A tryptophan lies at one edge of this site, with a tyrosine just before it in the sequence, and beyond them the surface turns greasy, with polar and charged residues around the rim. The target is a transglycosylase family protein from Burkholderiales, possibly only one domain of it, and the binder is a minibinder of 63 residues.

Target sequence: MDFDATAYRCAPYVAAATARALVRAESDMQPWAIHVSGARLDRQPRTQAEAIVTAAALRAAGWDFDAGLAQINVRNIDRLGVPLERVFDPCTNLGLMQRILGECYWRARQSDCCEQRALREALSCYNAGSLREGLRNGYVARVVHAAGIETSRLRGEIRQSTVFFAGRQIIQEGSKK

Starting binder sequence: NKKSEEEKAEIRKELKYLKKRMEELQKQIEEAEKEGNKNLLMKLKFEKFFVENAYEAVKKELQ

The two are predicted to dock like this:
Amino acid sequence: MDFDATAYRCAPYVAAATARALVRAESDMQPWAIHVSGARLDRQPRTQAEAIVTAAALRAAGWDFDAGLAQINVRNIDRLGVPLERVFDPCTNLGLMQRILGECYWRARQSDCCEQRALREALSCYNAGSLREGLRNGYVARVVHAAGIETSRLRGEIRQSTVFFAGRQIIQEGSKK
Amino acid sequence: NKKSEEEKAEIRKELKYLKKRMEELQKQIEEAEKEGNKNLLMKLKFEKFFVENAYEAVKKELQ
């Protein structure tokens, strides 16, 4: 995949590079990822079916968790009325990402005159529900860093060659552009 | 110091490219604003935001 193809189809108002930066920061591209607040799973789900069963059990027990490719929080899953079993489908997950990011974007735009700050606050809102907490917890910095890799041809090579930039280690194949 | 003139030239080329991308995105943003296309506006503003941050990061490598 065709991550770009899925993003173009299922989240058309979020550029594929933006979506990829978010998803890498959220789940490292893992479509069945589950992150539980205040706890840690013994291991991550290995299949979509396992992810659905795990998430259903967590919800029934009242845990706070994030689900899937873009780490959609259980409160948003409930609020938006999306069946839990569909949240782990990449297309559905990216569509939810777009919806929530859009809500956060317009909220941040109302409260700030500075474009750079408003966009950082929108990302903070996406992660934490707060215009500020995602700035303090390092999330926004992680997304901006990931997006630099996706946006800059030079930064993309640096990402693939982090060891190369140190100058003394393995030059990895897979750096393209 | 540590960067060759060839490396600095590549960095300057990248800065030029990123700046051109920012200018192009700004024009598209202005058009989307005139049309009232809220969804496209969000898309373009995030794109420009990330290009701006990439530009600043690459610019620091010239130091």
């Amino acid at each position: 995949m065709d991550f770009d193809a899925t993003a173009y189809r299922c989240a058309p108002y979020v550029a594929a590079a933006t979506a990829r930066a978010l998803v890498r920061a959220e789940s490292d591209m893992q479509p069945w990822a589950i992150h539980v607040s205040g706890a840690r799973l013994d291991r991550q789900p290995r299949t979509q079916a396992e992810a659905i069963v795990t998430a259903a059990a967590l919800r029934a027990a009242g845990w706070d968790f994030d689900a899937g490719l873009a780490q959609i929080n259980v409160r948003n899953i409930d609020r938006l009325g999306v069946p839990l079993e569909r949240v782990f489908d990449p297309c559905t997950n990216l569509g939810l990402m777009q919806r929530i990011l859009g809500e956060c974007y317009w909220r941040a735009r109302q409260s700030d005159c500075c474009e750079q700050r408003a966009l950082r606050e929108a990302l903070s809102c996406y992660n934490a529900g707060s215009l500020r907490e995602g700035l303090r917890n390092g999330y926004v910095a992680r997304v901006v860093h990931a997006a630099g890799i996706e946006t800059s041809r030079l930064r993309g090579e640096i990402r693939q060659s982090t060891v190369f930039f140190a100058g003394r280690q393995i030059i990895q194949e897979g750096s393209k552009k | 110091n540590k960067k060759s003139e060839e490396e600095k030239a590549e960095i300057r080329k990248e800065l030029k490219y990123l700046k051109k991308r920012m200018e192009e995105l700004q024009k598209q943003i202005e058009e989307a604003e005139k049309e009232g296309n809220k969804n496209l506006l969000m898309k373009l503003k995030f794109e420009k935001f990330f290009v701006e941050n990439a530009y600043e990061a690459v610019k620091k490598e010239l130091q």

The tryptophan is the target's Trp106, and its neighbour is Tyr105. Around them lie the target's Tyr13, Ala15 and Thr18, the leucines Leu101, Leu119 and Leu123, the charged pair Arg109 and Glu115, and a patch from Val144 to Ser152. The binder meets this surface mostly with its second helix, while its first helix runs near the stretch from Ser152 to Glu157. The structures and the outcomes below are all computed, none measured, so every statement about binding is a prediction. Each design is compared with the baseline, the best design up to that point.

What happens when the binder's Phe49, in the middle of helix 2, becomes a polar glutamine, F49Q? The design is far inferior by the score, and the baseline stays. Phe49 packs against the target's Gln116, Leu119, Arg120, Leu123 and Val144. With Gln49 the model finds no trustworthy placement for the binder. A likely reason is that a polar side chain is a poor substitute for an aromatic ring among leucines and a valine.

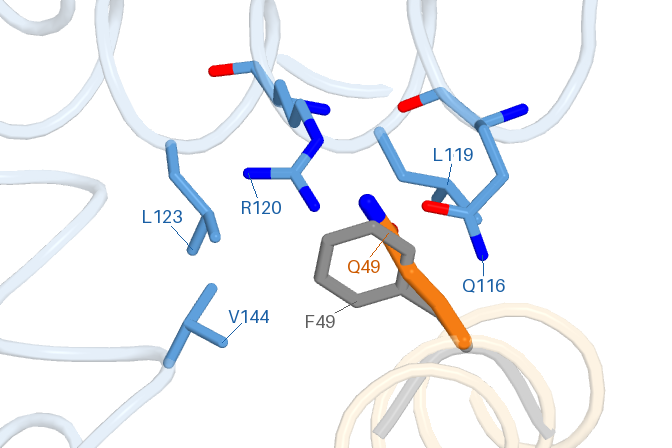
F49Q, with the old side chain in gray, the new one in orange and the target's Gln116, Leu119, Arg120, Leu123 and Val144 in blue; the variant is laid onto the earlier design's pose. The close-ups each come from a single predicted structure, whose polar contacts are dashed; a bond that most other predictions lack is treated as absent in the text.

If position 49 stays hydrophobic but loses its ring, as in F49L, how does the design fare? It too is far inferior by the score, so Phe49 remains. Leucine is greasy, yet the predicted placement is again unreliable. Hydrophobic character alone therefore seems not to be enough here, and the size or aromaticity of phenylalanine probably matters.

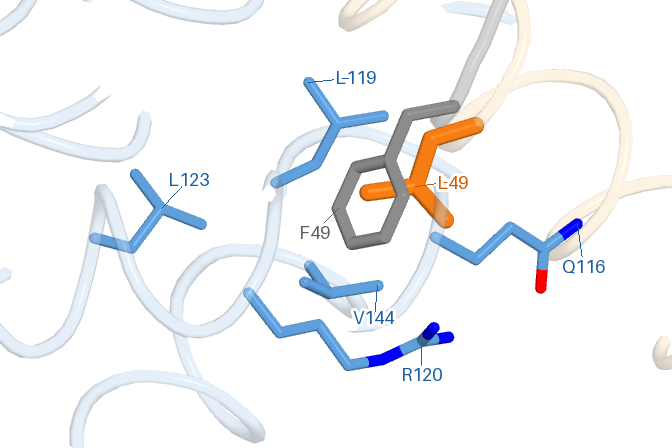
F49L beside the target's Gln116, Leu119, Arg120, Leu123 and Val144.

On helix 1, Glu14 sits at the margin of the interface, just grazing the target's Ser152. What does reversing its charge do, E14K? This design is superior by the score and becomes the new baseline. The contacts do not explain why: Lys14 has no lasting contact of its own, and the target's nearby arginines would not be expected to attract it. The one gain is elsewhere, where the binder's Asn53 now also hydrogen-bonds to Gln116.

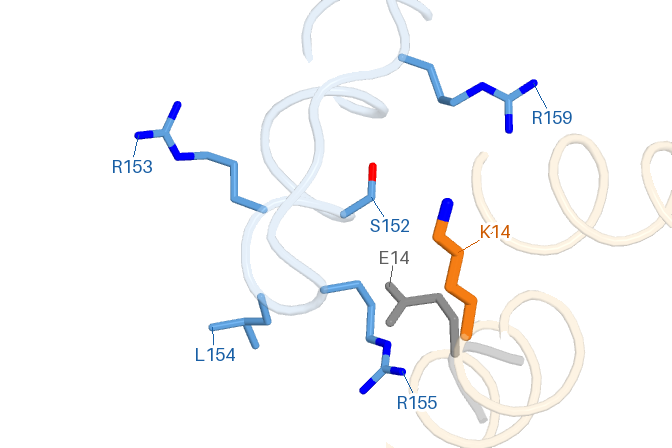
E14K near the target's Ser152, Arg153, Leu154, Arg155 and Arg159.

That same Asn53, on helix 2, hydrogen-bonds to the target's Gln116 and Arg120 and packs on Val144. Can a larger aromatic residue do its job, N53Y? By the score the design is inferior, and Asn53 is kept. Tyr53 still packs on Val144 and reaches His145, with a hydrogen bond there, but both earlier hydrogen bonds are gone. Several contacts of neighbouring binder residues shift as well. Plausibly, the bulkier side chain costs more than its new contacts return.

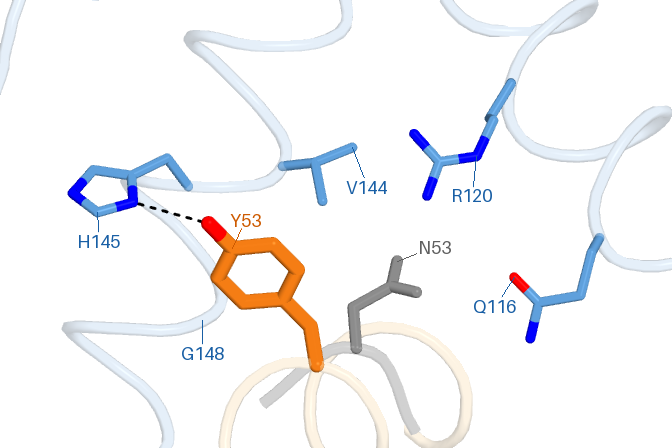
N53Y with the target's Gln116, Arg120, Val144, His145 and Gly148.

Next come three mutations on helix 2 at once: K43V, F46V and E52Q. In the baseline, Lys43 packs on the target's Tyr13 and Ala15, Phe46 fills space among Thr18, Leu101, Tyr105, Leu119 and Leu123, and Glu52 hydrogen-bonds to Gln116. What does the trio do? It is far inferior by the score and is dropped, with no dependable pose to inspect. Valine is much smaller than phenylalanine, so lost packing at position 46 may contribute, but the three changes cannot be separated.

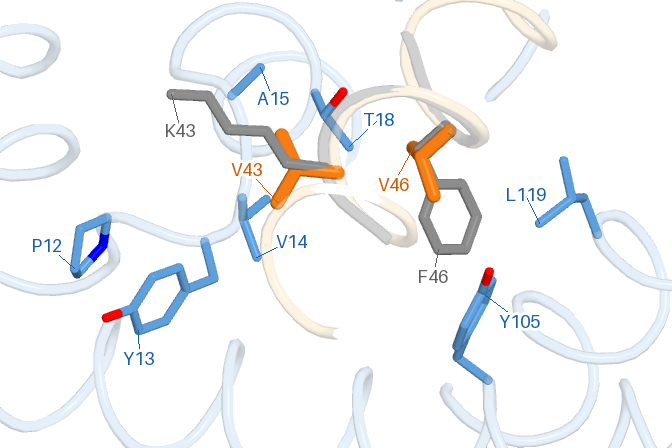
K43V and F46V near the target's Pro12, Tyr13, Val14, Ala15, Thr18, Tyr105 and Leu119, laid onto the earlier design's pose.

Do L18M, K45N and E61K, taken together, change the picture? The design is level with the baseline by the score, and the baseline is retained. Lys45 forms a salt bridge with the target's Glu115 but also lies close to the like-charged Arg109; Asn45 instead packs on and hydrogen-bonds to Tyr105. Leu18 only skims Thr151, and Glu61 has no stable contact. One reading is that trading the salt bridge for contacts with Tyr105 roughly balances.

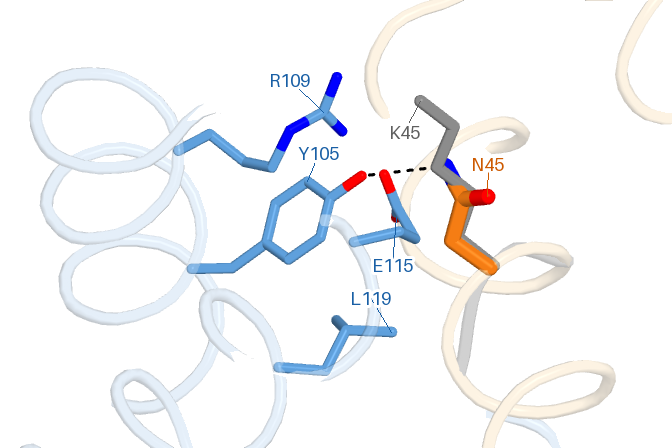
K45N with the target's Tyr105, Arg109, Glu115 and Leu119.

What if the charge at position 61 is simply removed, E61A? The result is again level by the score, and the baseline does not move. In the starting design Glu61 bridged to the target's Arg155, but in the current baseline it holds nothing steadily, and neither does Ala61. With no contact at stake, little change is unsurprising.

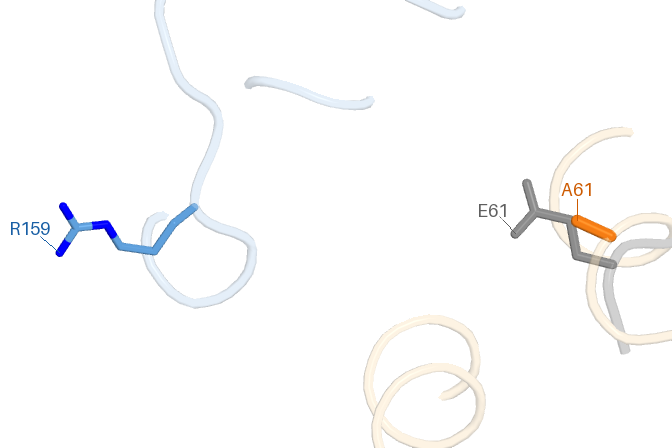
E61A and the target's Arg159.

Phe50, on helix 2, packs on the target's Thr18, Leu123, Val143, Val144 and Ala147. How does a smaller, more polar ring do there, F50H? It is superior by the score, and the design becomes the baseline. His50 gives up the packing on Leu123 and the two valines, but it hydrogen-bonds to Thr18 and packs on Ala147 and Thr151. The polar contact with Thr18 may compensate for the lost greasy ones. The binder's Ala54 also gains contact with Ser152.

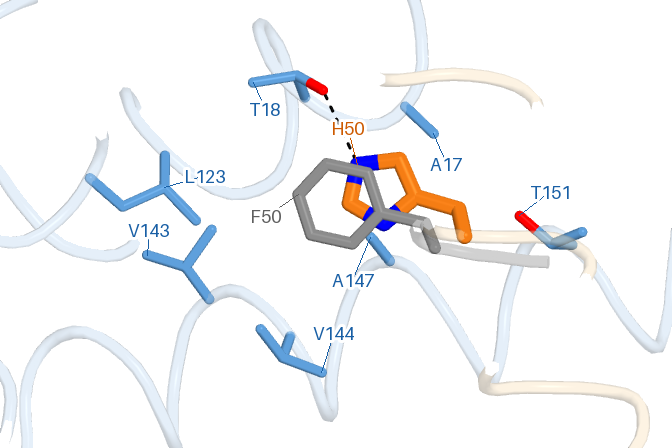
F50H with the target's Ala17, Thr18, Leu123, Val143, Val144, Ala147 and Thr151.

Does the positive charge of Lys13, on helix 1, contribute anything that K13A would lose? The design comes out even with the baseline by the score, which is unchanged. Neither lysine nor alanine makes a lasting contact with the target at this position, which fits the flat result.

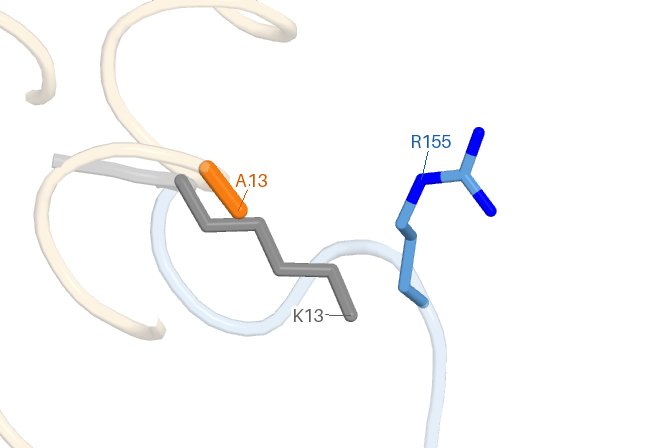
K13A near the target's Arg155.

Now that position 50 holds histidine, what does a longer, charged side chain do there, H50R? The design is far inferior by the score, and His50 stays. The hydrogen bond to Thr18 and the packing on Ala147 and Thr151 give way to a model without a credible pose. Arginine's length and full charge probably suit this small, mostly uncharged spot badly.

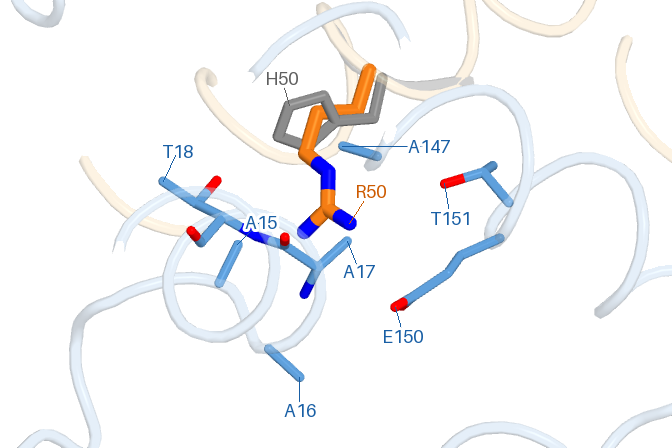
H50R near the target's Ala15, Ala16, Ala17, Thr18, Ala147, Glu150 and Thr151, laid onto the earlier design's pose.

How does the binder respond to Y17G, E47K and A54G together? It is far inferior by the score, and all three are discarded. Tyr17 packs on the target's Leu154 and Arg155, Glu47 on Ala15, and Ala54 on Gly148, Thr151 and Ser152. Afterwards the binder sits differently, Gly17 and Lys47 hold nothing steadily, and Gly54 only brushes Trp106. Two of the changes strip away side-chain bulk, which may loosen the fit, but no single one can be blamed.

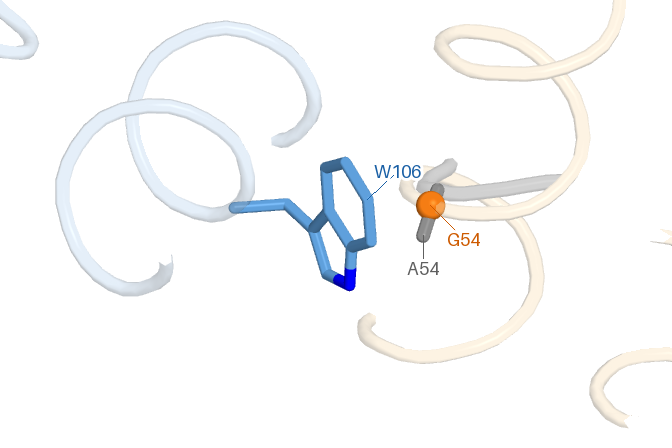
A54G and the target's Trp106, with the old binder laid onto the new pose.

At position 45, can a neutral side chain stand in for the lysine, K45Q? By the score it is a tie, and the lysine is kept. Gln45 replaces the salt bridge to Glu115 with a hydrogen bond to the same residue, and it no longer sets a positive charge near Arg109. Those two effects may offset each other.

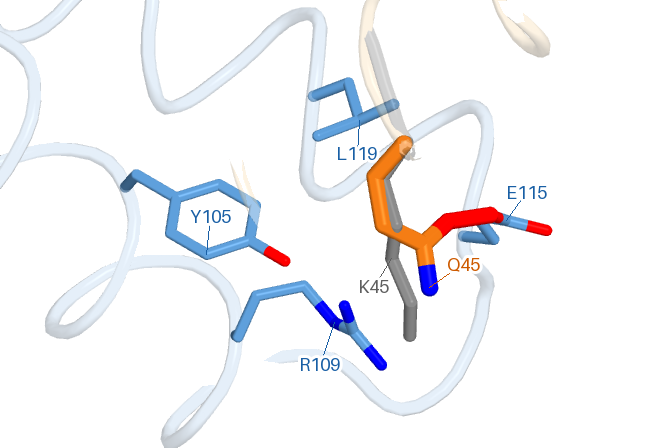
K45Q with the target's Tyr105, Arg109, Glu115 and Leu119.

What follows from Y17N, K45D and H50T in one design? It is far inferior by the score, so the baseline holds, and the model offers no reliable pose. Asp45 would put a negative charge beside the target's Glu115, where the lysine had an opposite one, and repulsion there is a reasonable suspicion. The changes at 17 and 50 could matter just as much.

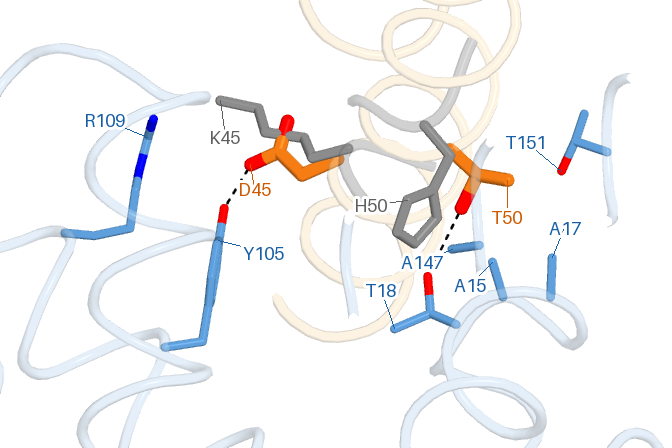
K45D and H50T near the target's Ala15, Ala17, Thr18, Tyr105, Arg109, Ala147 and Thr151.

And K13T, K43M and V51L combined? This design is also far inferior by the score and goes no further. Met43 keeps contact with the target's Tyr13 but not with Ala15, Leu51 packs on Thr151 just as Val51 did, and position 13 touches nothing steadily in either version. The whole binder shifts, yet these contacts do not show which mutation is responsible.

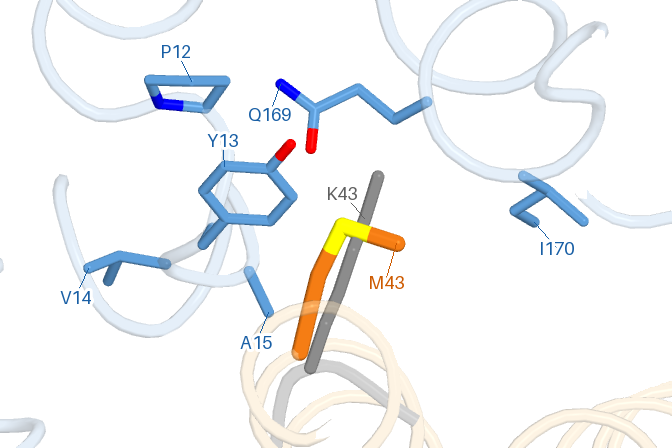
K43M near the target's Pro12, Tyr13, Val14, Ala15, Gln169 and Ile170.

Tyr17, on helix 1, packs on the target's Leu154 and Arg155. Does a larger aromatic change matters, Y17W? The two designs are equal by the score, and tyrosine remains. Trp17 keeps Arg155 and exchanges Leu154 for Ile158. One aromatic ring seems able to replace another here.

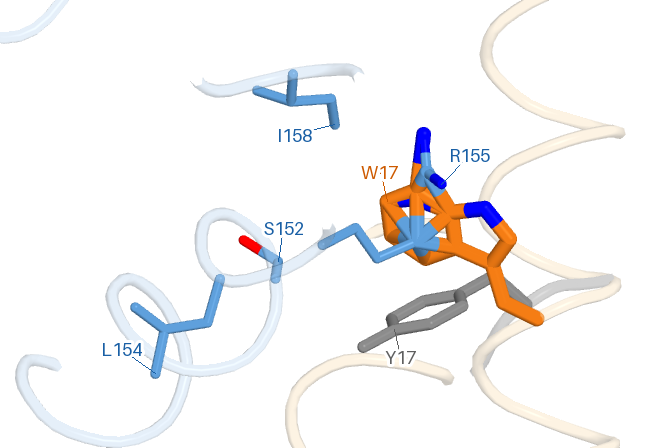
Y17W with the target's Ser152, Leu154, Arg155 and Ile158.

Can tyrosine serve at three places at once, L18Y, K45Y and H50Y? The design is far inferior by the score, and none of the three is adopted. No convincing pose emerges. His50 loses its modelled hydrogen bond to Thr18, Lys45 its salt bridge to Glu115, and Leu18 had little contact to lose. Three bulky rings may simply crowd the interface, though their separate effects are unknown.

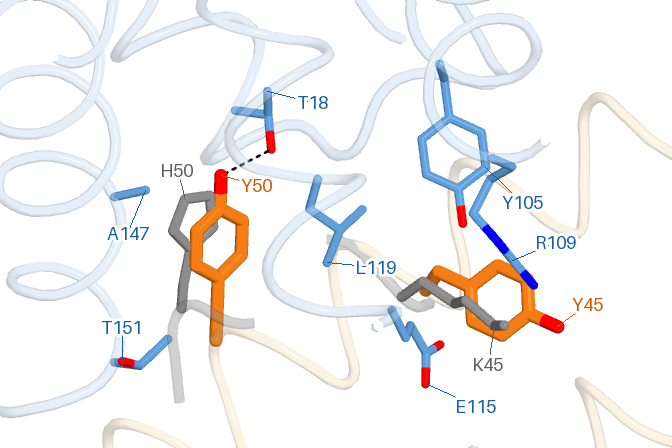
K45Y and H50Y near the target's Thr18, Tyr105, Arg109, Glu115, Leu119, Ala147 and Thr151.

Finally, what do K27V, M42F and F46Q do together? The design is superior by the score and replaces the baseline. Phe42 packs on the target's Leu101, Gly102 and Tyr105, where Met42 touched Tyr13, Gly102 and Tyr105. Gln46 leaves the leucines, hydrogen-bonds to the backbone of Tyr13 and Ala15 and to Thr18, and packs on Val14 and Ala15. Lys43 gains a hydrogen bond to the backbone of Pro12, while position 27 touches nothing steadily. The polar contacts of Gln46 may help, but the gain belongs to the set.

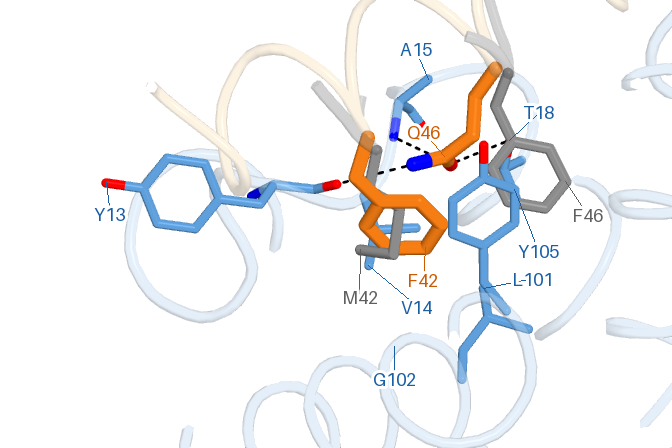
M42F and F46Q with the target's Tyr13, Val14, Ala15, Thr18, Leu101, Gly102 and Tyr105.

This last design is the best overall, and far superior to the start by the score. It carries E14K, K27V, M42F, F46Q and F50H.

Final binder sequence: NKKSEEEKAEIRKKLKYLKKRMEELQVQIEEAEKEGNKNLLFKLKQEKFHVENAYEAVKKELQ

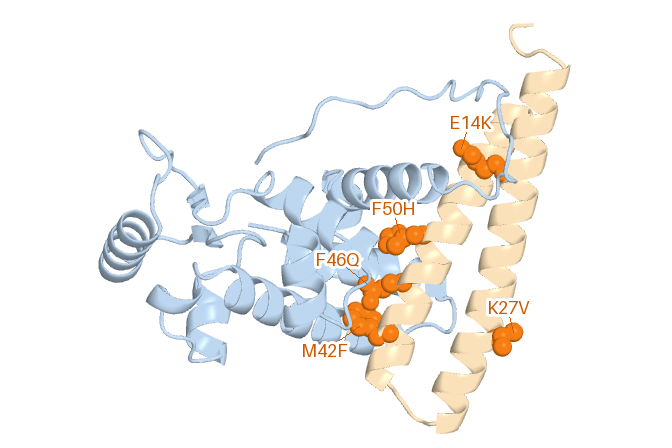
The whole final complex, with the target in pale blue, the binder in pale orange, and the side chains that differ from the start as orange spheres.

What does this target want from a binder? The predictions favor a second helix that carries most of the interface. Position 49 has the clearest demand: phenylalanine against Leu119 and Val144, since both leucine and glutamine fail there on their own. Position 50 favors histidine, which can pair with Thr18 and still pack on Ala147. Arginine should be avoided there, while threonine and tyrosine failed only in company. At 53, asparagine, bonded to Gln116 and Arg120, is preferred to tyrosine.

Other preferences are less certain. Phenylalanine at 42, against Leu101 and Tyr105, and glutamine at 46, near Tyr13, Ala15 and Thr18, arrived together with K27V, so their shares are unknown. Position 45 tolerates lysine or glutamine, and apparently asparagine, so the salt bridge to Glu115 looks replaceable; aspartate and tyrosine appeared only in failed combinations. On helix 1, position 17 accepts tyrosine or tryptophan, while glycine and asparagine are doubtful. Lysine at 14 is favored for reasons the contacts leave open. Positions 13 and 61 tolerate alanine, so they offer little to gain or lose. Lys38 on Trp106 and Asn39 on Tyr13 were never varied, so their importance remains untested.